Q: The target is the antitoxin Xre/MbcA/ParS toxin-binding domain-containing protein from Sphingomonas, and the sequence here may be one domain of it: MTDTIEDLYELGAMRASWHALAVRWAITPREMAAILPDGGIRNMTPPATTERRMRRMLALDHRLPFYDDADARAWLRTPIPQLGDLAPIDLLERGDAHVRELLRFAEWSFGR
The starting binder is a minibinder of 81 residues: SEEEVKKELREKSYEAKREVLEKFQRGELSREEAKKEFEERMEEIKKKFEERGEFTPSLKEYFKNIVPQLKIILKARMRAQ

A model of the two together, with the target as the first chain:
Amino acid sequence: MTDTIEDLYELGAMRASWHALAVRWAITPREMAAILPDGGIRNMTPPATTERRMRRMLALDHRLPFYDDADARAWLRTPIPQLGDLAPIDLLERGDAHVRELLRFAEWSFGR
Amino acid sequence: SEEEVKKELREKSYEAKREVLEKFQRGELSREEAKKEFEERMEEIKKKFEERGEFTPSLKEYFKNIVPQLKIILKARMRAQ
């Protein structure tokens, strides 16, 4: 059953982690609306596209080596030549292919 | 292990960026002086790993990738001040 109580708890924990990450990265309301285009604002079970975006942002955070949230905030908003002079946050706003590109770039740049 | 060496390199590189930024924020360095000092400190870090026999092709590629990103962050942090 796709909506078991365990599934709902896991989804809730994922969303809570994402909101904590959004605070750490100083995601503004405008940026949030662009990153999560169909909201997820009031829905306990967010649309699949919103959930995927949240999980990929959490995966990106895992790849980043920064010890200071201010560095993450700056990196996210700085145009990078290898990304066609787009900032990482611009890729997060554009769609699944661009988000996957960003994750590959982070893995290549900072991989463990 | 290679993972431990990469972790050490990452930590030292971040520390170098942090210390240079702090000097800039205290007014001890101009923007151009900070960029130069960061590059010098990164070269010193590279040399230490080379002297230890730990600058493998894998670590060289890792260094090549992370240094430009730290330069980008340093410049962005200096501009925001």
Structures and outcomes alike are computed, with binding inferred from how a model rates each interface, and none of it is measured. Trial 1 makes two edits in helix 3 of the binder, isoleucine 66 to glutamine and arginine 77 to lysine. Would this variant bind the target weaker than the working design, or stronger?

A: Weaker, the model predicts, so the starting design remains the working design. There, Ile66 packs on the target's Phe110, while Arg77 forms salt bridges with the target's Asp68 and Asp71 and rests on Ala70. With both edits in, the model no longer places the binder confidently. Glutamine is more polar than isoleucine, which probably suits Phe110 less well. Lysine keeps the positive charge, so charge alone doesn't explain the result, and the two edits can't be separated.

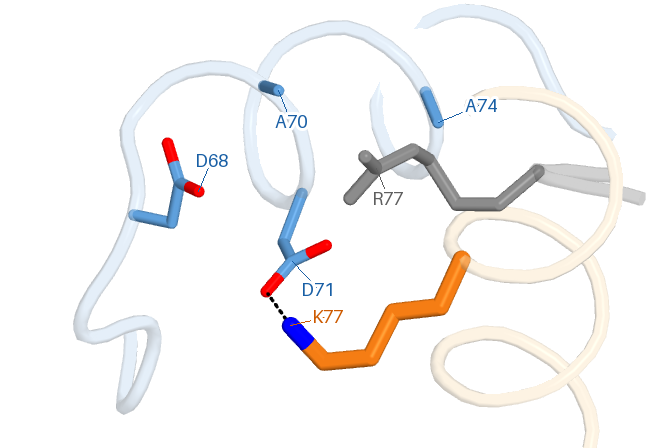
Arginine 77 to lysine, with the old side chain in gray, the new one in orange and the target's Asp68, Ala70, Asp71 and Ala74 in blue. Only one of the repeated predictions is pictured each time, with dashes for its possible hydrogen bonds; a bond that most other predictions lack is treated as absent in the text.

Q: Trial 2 combines tyrosine 14 to arginine in helix 1 with asparagine 65 to threonine and isoleucine 73 to phenylalanine in helix 3. Could these edits boost the avidity of the binder for the target?

A: No, they are predicted to reduce binding, and the working design stands. Tyr14 packs on the target's Tyr67 and hydrogen-bonds to Asp71 and to the backbone of Asp68. Asn65 lies against Trp108 and Ser109, with a hydrogen bond to the backbone of Trp108. Ile73 packs among Phe66, Asp71 and Trp75. None of these contacts can be read reliably in the variant. Arginine brings a positive charge near two aspartates, yet it lacks tyrosine's aromatic ring, which may matter more here.

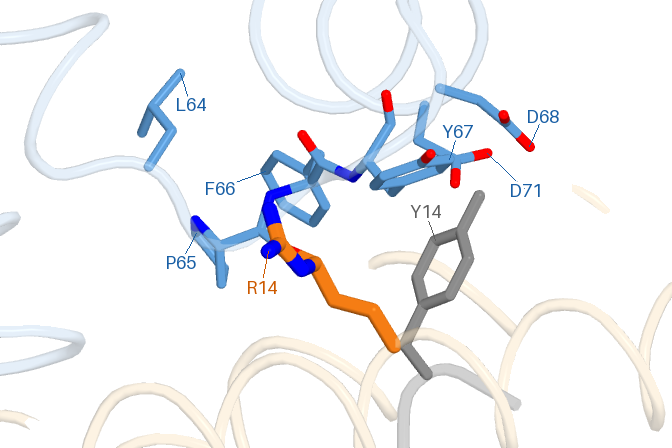
Tyrosine 14 to arginine, near the target's Phe66, Tyr67, Asp68 and Asp71.

Q: Trial 3 changes tyrosine 14 to lysine, asparagine 65 to threonine and arginine 77 to glycine. Would that be considered an affinity-maturing change?

A: No, it erodes predicted affinity, and nothing is carried forward. The working design has Tyr14 on Tyr67 and Asp71, Asn65 on Trp108, and Arg77 paired with Asp68 and Asp71. The variant has no dependable placement. Glycine has no side chain with which to form a salt bridge, so losing Arg77 is a likely part of the cost, though the share of each edit is unknown.

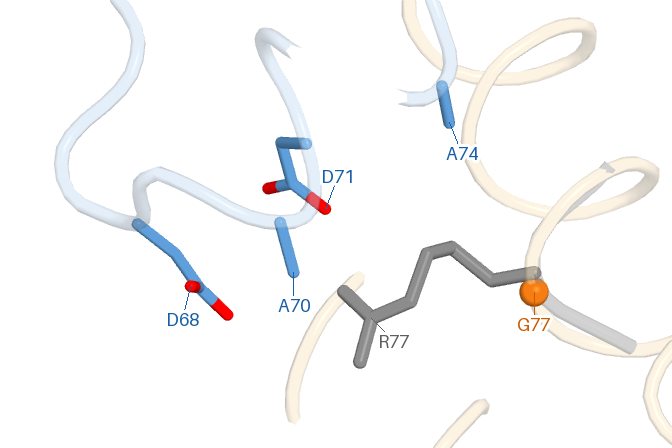
Arginine 77 to glycine, laid onto the earlier design's pose, with the target's Asp68, Ala70, Asp71 and Ala74.

Q: Consider trial 4, with glutamic acid 11 to glutamine in helix 1 and arginine 77 to lysine in helix 3. Does it raise, lower, or preserve binding to the target?

A: It lowers predicted binding, so the working design is unchanged. Glu11 only grazes the target's Tyr67, whereas Arg77 holds both Asp68 and Asp71 and packs on Ala70. That makes position 77 the likelier source of the loss, but no variant here tests it alone. The contacts don't show why lysine, which is also positive, would serve so much less well.

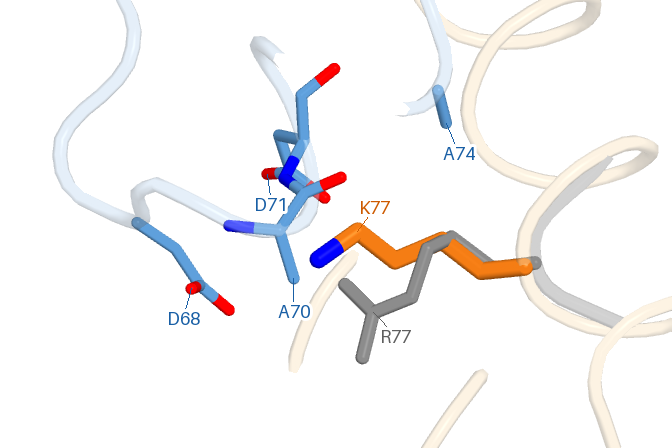
Arginine 77 to lysine, laid onto the earlier design's pose beside the target's Asp68, Ala70, Asp71 and Ala74.

Q: Trial 5 brings tyrosine 14 to leucine, glutamine 69 to arginine and arginine 77 to glutamic acid. Tell me plainly whether these edits help or harm the binder's binding.

A: They harm it, by the model's estimate, and the working design stays. Gln69, in helix 3, hydrogen-bonds to the target's Trp75 and packs on Phe105 and Phe110. Tyr14 and Arg77 both engage Asp71. The variant's interface can't be trusted in detail, but glutamic acid at 77 would set a negative charge near Asp68 and Asp71, so repulsion probably contributes. Leucine at 14 also gives up tyrosine's hydroxyl group, and with it the hydrogen bonds.

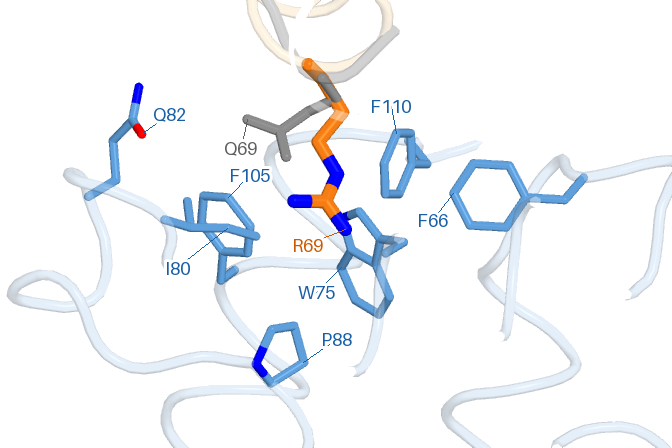
Glutamine 69 to arginine, laid onto the earlier design's pose near the target's Trp75, Phe105 and Phe110.

Q: In trial 6, lysine 17 in helix 1 goes to threonine and isoleucine 73 in helix 3 goes to histidine. Which direction does binding move?

A: Downward, as predicted, and both edits are dropped. Lys17 makes a salt bridge with the target's Asp71, and threonine, being uncharged, can't replace it. Ile73 packs on Phe66, Asp71 and Trp75, where histidine is more polar. Either loss could account for the result, since the model offers no firm placement for the pair.

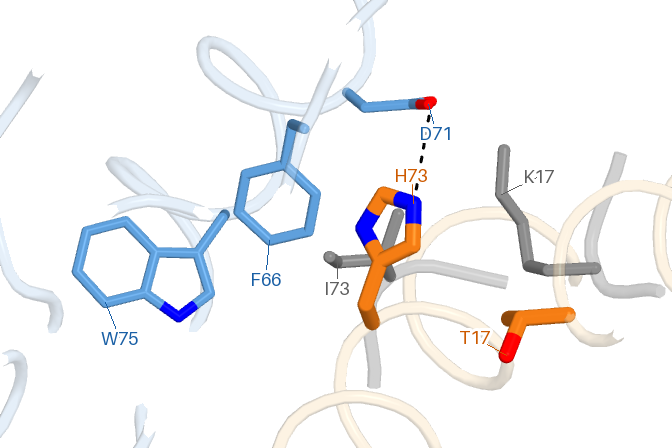
Lysine 17 to threonine and isoleucine 73 to histidine, near the target's Phe66, Asp71 and Trp75.

Q: Trial 7 makes arginine 10 to tryptophan and tyrosine 14 to lysine in helix 1, and glutamine 69 to lysine in helix 3. Would the variant bind the target weaker than the working design, or stronger?

A: Weaker, by the model's prediction, which leaves the working design in place. Arg10 packs on the target's Pro65 but sits close to Arg112, a like charge. Tryptophan removes that clash of charges, yet the variant as a whole still loses its confident placement. At 69, a charged lysine probably fits poorly beside Phe105 and Phe110. The tryptophan can't be judged apart from its two companions.

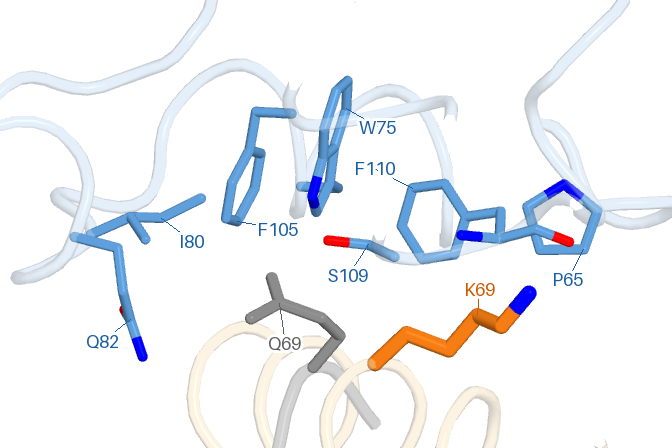
Glutamine 69 to lysine, with the target's Trp75, Phe105 and Phe110 among the residues drawn.

Q: Trial 8 has tyrosine 14 to aspartic acid, asparagine 65 to serine and arginine 77 to leucine. Could it boost the avidity of the binder for the target?

A: No, the expected effect is reduced binding, and the working design holds. Tyr14 and Arg77 both meet the target's Asp71 before the change. Aspartic acid at 14 would add a negative charge there, and leucine at 77 removes a positive one, so the charge balance probably turns unfavorable. Asn65's hydrogen bond to the backbone of Trp108 is also no longer assured, but serine's own effect is hidden by the other two edits.

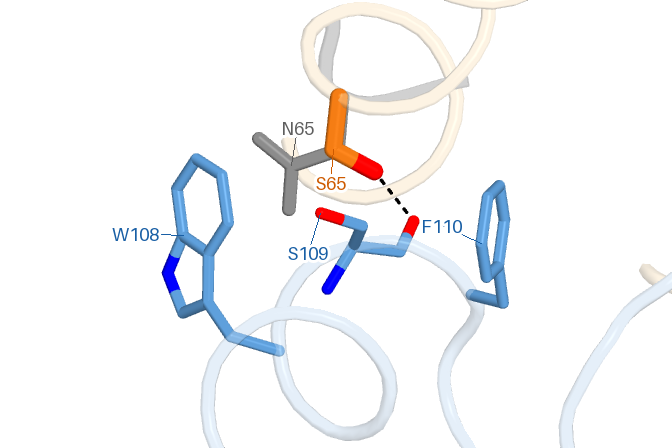
Asparagine 65 to serine, near the target's Trp108, Ser109 and Phe110.

Q: Trial 9 puts together lysine 17 to arginine, glutamine 69 to glycine and isoleucine 73 to valine. Would that be considered an affinity-maturing change?

A: No, predicted affinity erodes, and the working design is kept. Arginine preserves the charge that pairs Lys17 with the target's Asp71, and valine is a modest trim of Ile73, which packs on Phe66, Asp71 and Trp75. Glycine is the most drastic change, since it strips away the side chain that reaches Trp75, Phe105 and Phe110. It is the natural suspect, though not a proven one.

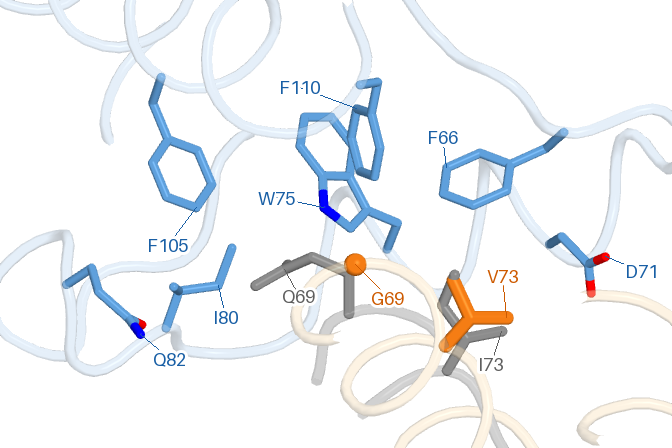
Glutamine 69 to glycine and isoleucine 73 to valine, with the target's Phe66, Trp75, Phe105 and Phe110 among those drawn.

Q: Consider trial 10, which changes glutamine 69 to arginine and alanine 76 to leucine, both in helix 3. Does it raise, lower, or preserve binding to the target?

A: It lowers predicted binding, so neither edit is retained. Ala76 makes only slight contact with the target's Ala74 and Thr78, while Gln69 hydrogen-bonds to Trp75 and packs on two phenylalanines. A bulky, charged arginine probably sits less comfortably among those aromatics. Leucine is also much larger than alanine, so crowding at 76 remains possible.

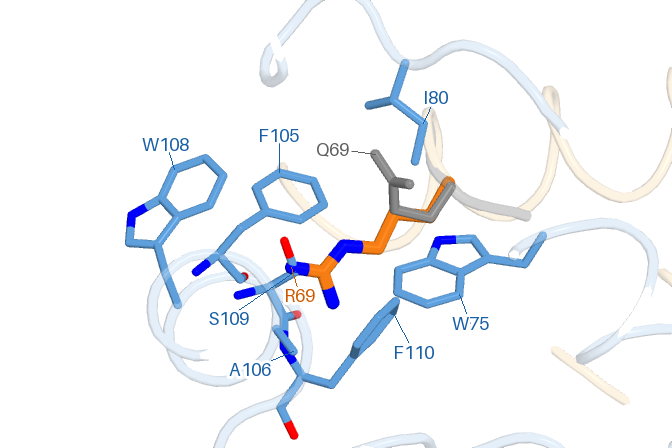
Glutamine 69 to arginine, laid onto the earlier design's pose near the target's Trp75, Phe105 and Phe110.

Q: Trial 11 is a single edit, isoleucine 73 to valine. Tell me plainly whether it helps or harms the binder's binding.

A: It helps, according to the prediction, and the design with Val73 becomes the working design. Valine keeps the same three partners on the target: Phe66, Asp71 and Trp75. Elsewhere, Tyr14 gains packing on Asp71 and a hydrogen bond to the backbone of Tyr67. The slightly smaller side chain may let helix 1 settle closer, but that is conjecture. Because valine does well alone, the loss in trial 9 probably comes from its companions at 17 and 69.

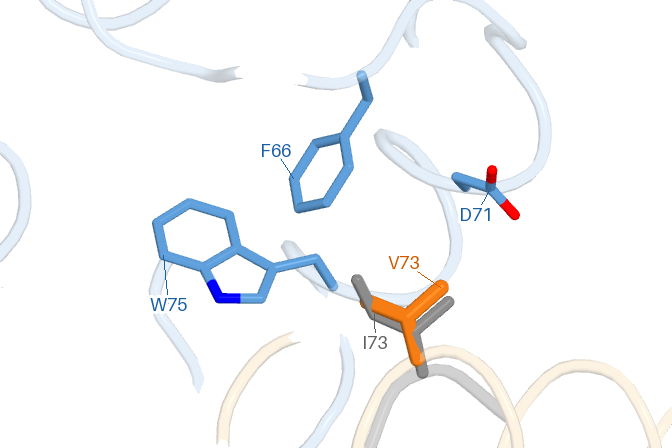
Isoleucine 73 to valine, with the target's Phe66, Asp71 and Trp75.

Q: Starting now from Val73, trial 12 makes tyrosine 14 to arginine and valine 73 to phenylalanine. Which direction does binding move?

A: Downward, and by a wide margin in the prediction, so the Val73 design remains the working one. Tyr14 now packs on the target's Phe66, Tyr67 and Asp71, and hydrogen-bonds to Asp71 and to the backbone of Tyr67 and Asp68. Arginine can't reproduce that mix of aromatic and polar contact. Phenylalanine is much larger than valine and may crowd the site by Phe66 and Trp75, but the two effects are entangled.

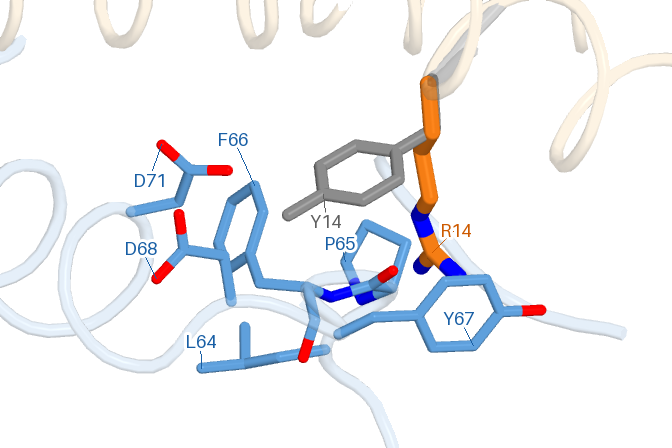
Tyrosine 14 to arginine, laid onto the earlier design's pose beside the target's Phe66, Tyr67, Asp68 and Asp71.

Q: Trial 13 pairs glutamine 69 to asparagine with valine 73 to phenylalanine. Would the variant bind the target weaker than the working design, or stronger?

A: Much weaker, the model predicts, and the working design is untouched. Asparagine has the same amide group as glutamine on a shorter side chain, so it may fall short of the target's Trp75, Phe105 and Phe110. Phenylalanine again replaces the compact Val73 beside Phe66, Asp71 and Trp75. Its bulk is a plausible problem, but it has never been tried without a partner edit.

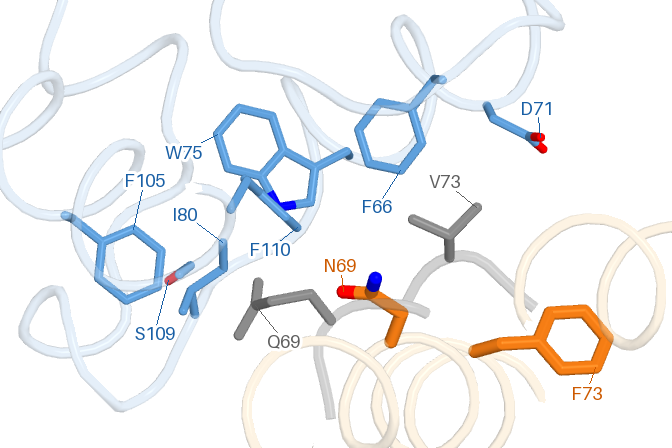
Glutamine 69 to asparagine and valine 73 to phenylalanine, laid onto the earlier design's pose, with the target's Phe66, Trp75, Phe105 and Phe110 among those drawn.

Q: Trial 14 makes three changes, arginine 10 to isoleucine, isoleucine 66 to valine and alanine 76 to valine. Could they boost the avidity of the binder for the target?

A: No, the prediction is a large drop in binding, and the working design carries on as before. Arg10 packs on the target's Pro65, Ile66 on Phe110, and Ala76 makes only marginal contact. Valine at 66 is smaller than isoleucine, so it probably covers Phe110 less fully. That seems a mild change for so large a drop, and the contacts don't settle which edit does the most damage.

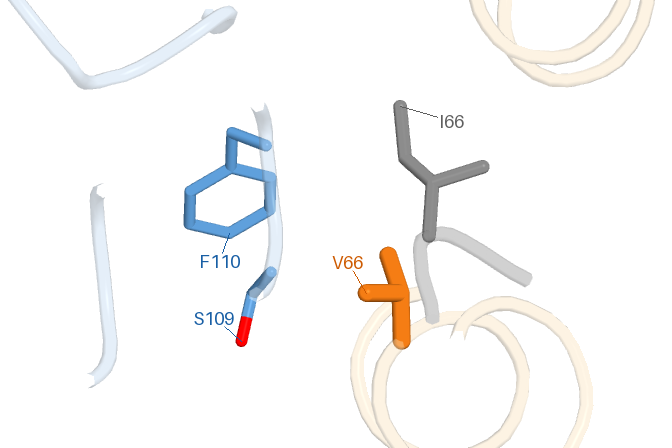
Isoleucine 66 to valine, with the target's Ser109 and Phe110.

Q: Trial 15 takes lysine 12 to isoleucine in helix 1, and isoleucine 66 to phenylalanine and proline 68 to asparagine in helix 3. Would that be considered an affinity-maturing change?

A: Yes, it matures affinity as predicted, and all three edits join Val73 in the working design. Phe66 keeps the packing on the target's Phe110 and adds Pro65, as its larger aromatic side chain might allow. There is a price: Arg10 no longer packs on Pro65, and Asn65 loses its hydrogen bond to the backbone of Trp108. Positions 12 and 68 have no lasting contact with the target before or after, so any help from them would be indirect, and the trial can't tell.

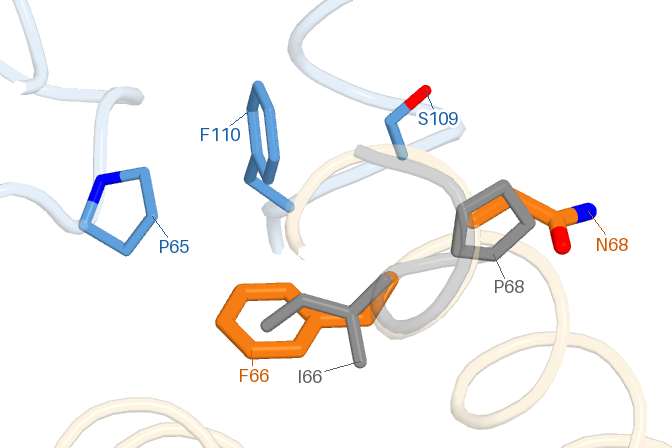
Isoleucine 66 to phenylalanine and proline 68 to asparagine, near the target's Pro65, Ser109 and Phe110.

Q: Consider trial 16, asparagine 65 to aspartic acid with arginine 77 to lysine. Does it raise, lower, or preserve binding to the target?

A: It lowers predicted binding sharply, and the working design stays. Asn65 packs on the target's Trp108, while Arg77 pairs with Asp68 and Asp71 and packs on Ala70 and Ala74. Aspartic acid is about the size of asparagine but adds a negative charge, which probably gains nothing against Trp108. Lysine at 77 again coincides with a loss, and again it has company.

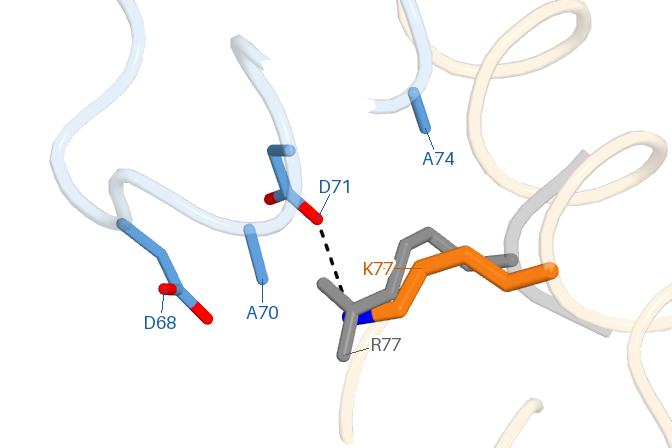
Arginine 77 to lysine, with the target's Asp68, Ala70, Asp71 and Ala74.

Q: Trial 17 is phenylalanine 66 to valine and nothing else. Tell me plainly whether it helps or harms the binder's binding.

A: It harms it badly, by prediction, so Phe66 is kept. Phe66 packs on the target's Pro65 and Phe110, and valine is both smaller and not aromatic. With no other edit involved, the loss belongs to this position. The likely reason is that valine covers too little of that greasy patch. This doesn't show how phenylalanine compares with the original isoleucine, since that swap has not been tested on its own.

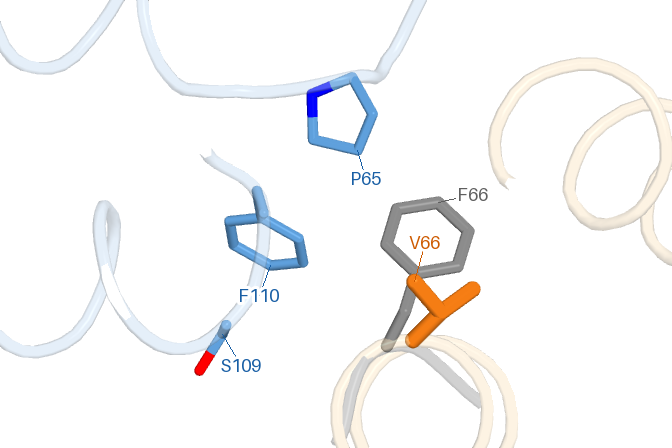
Phenylalanine 66 to valine, laid onto the earlier design's pose near the target's Pro65, Ser109 and Phe110.

Q: Trial 18 changes lysine 17 to tyrosine and valine 73 back to isoleucine. Which direction does binding move?

A: Upward, and strongly so in the prediction, which makes this the working design. Tyr17 trades Lys17's salt bridge with the target's Asp71 for a hydrogen bond and packing on the same residue. Ile73 touches Phe66, Asp71 and Trp75, just as Val73 does. Around them, Arg10 gains a hydrogen bond to the backbone of Gly111, Glu15 one to Tyr67, and Arg18 packs on Tyr67. Tyrosine's ring and hydroxyl probably suit this spot, but the credit is shared with Ile73.

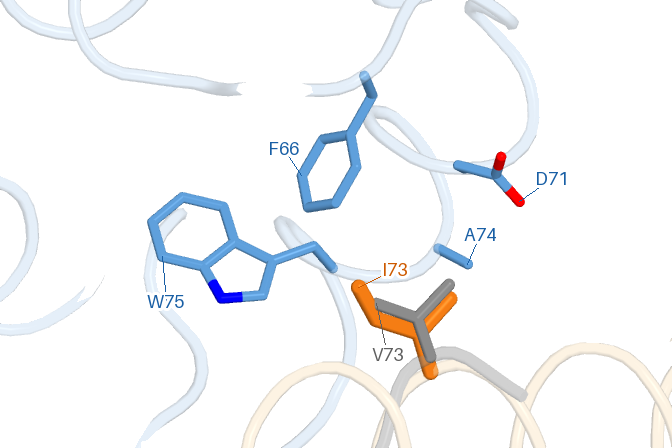
Valine 73 to isoleucine, with the target's Phe66, Asp71, Ala74 and Trp75.

Q: Which design is best overall, and how does it differ from the start?

A: The one from trial 18, predicted to bind far better than the starting design. It differs at four positions, with Ile12, Tyr17, Phe66 and Asn68, because position 73 has returned to isoleucine.
Final sequence: SEEEVKKELREISYEAYREVLEKFQRGELSREEAKKEFEERMEEIKKKFEERGEFTPSLKEYFKNFVNQLKIILKARMRAQ

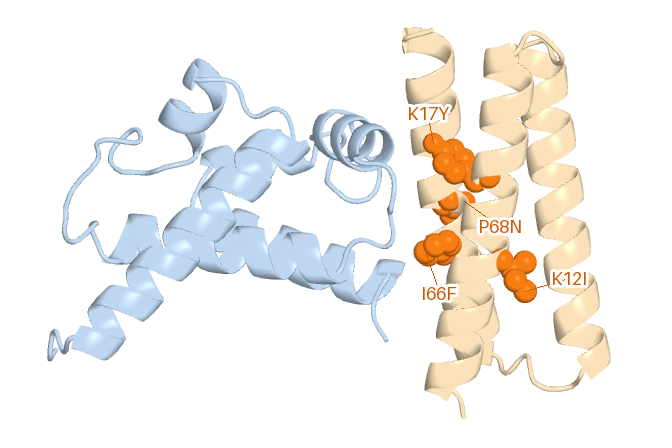
The whole final complex, with the target in pale blue, the binder in pale orange and the side chains that differ from the start as orange spheres.

Q: What, then, does this target want from a binder?

A: The predictions favor two binder helices that meet its acidic and aromatic surfaces together. Around the target's Asp68 and Asp71, they favor arginine at 77 and tyrosine at 14. Every replacement tried at either position coincides with a loss, lysine included, though always alongside other edits. Tyrosine at 17 looks promising beside Asp71, but it is tested only together with Ile73.

Against the target's Pro65 and Phe110, position 66 favors a large, greasy side chain. Phenylalanine is in the best design, and cutting it to valine is costly by itself in the model. At 73, a mid-sized aliphatic is favored next to Phe66 and Trp75. Valine and isoleucine both appear in improved designs, while histidine and phenylalanine appear only in weaker-ranked ones, each time with partner edits.

Glutamine at 69 is worth keeping for Trp75, Phe105 and Phe110, since arginine, lysine, glycine and asparagine all accompany losses. Asparagine at 65, against Trp108, has a similar record, with the same doubt about partner edits. Tyr62 on Phe110 and Ile72 on Thr78 and Ile80 also hold steady in the final model, but neither has been varied.

What the predictions advise against most clearly is a small side chain at 66. With less certainty, they also disfavor negative charge at 14 or 77, facing Asp68 and Asp71, and a polar or bulky aromatic side chain at 73.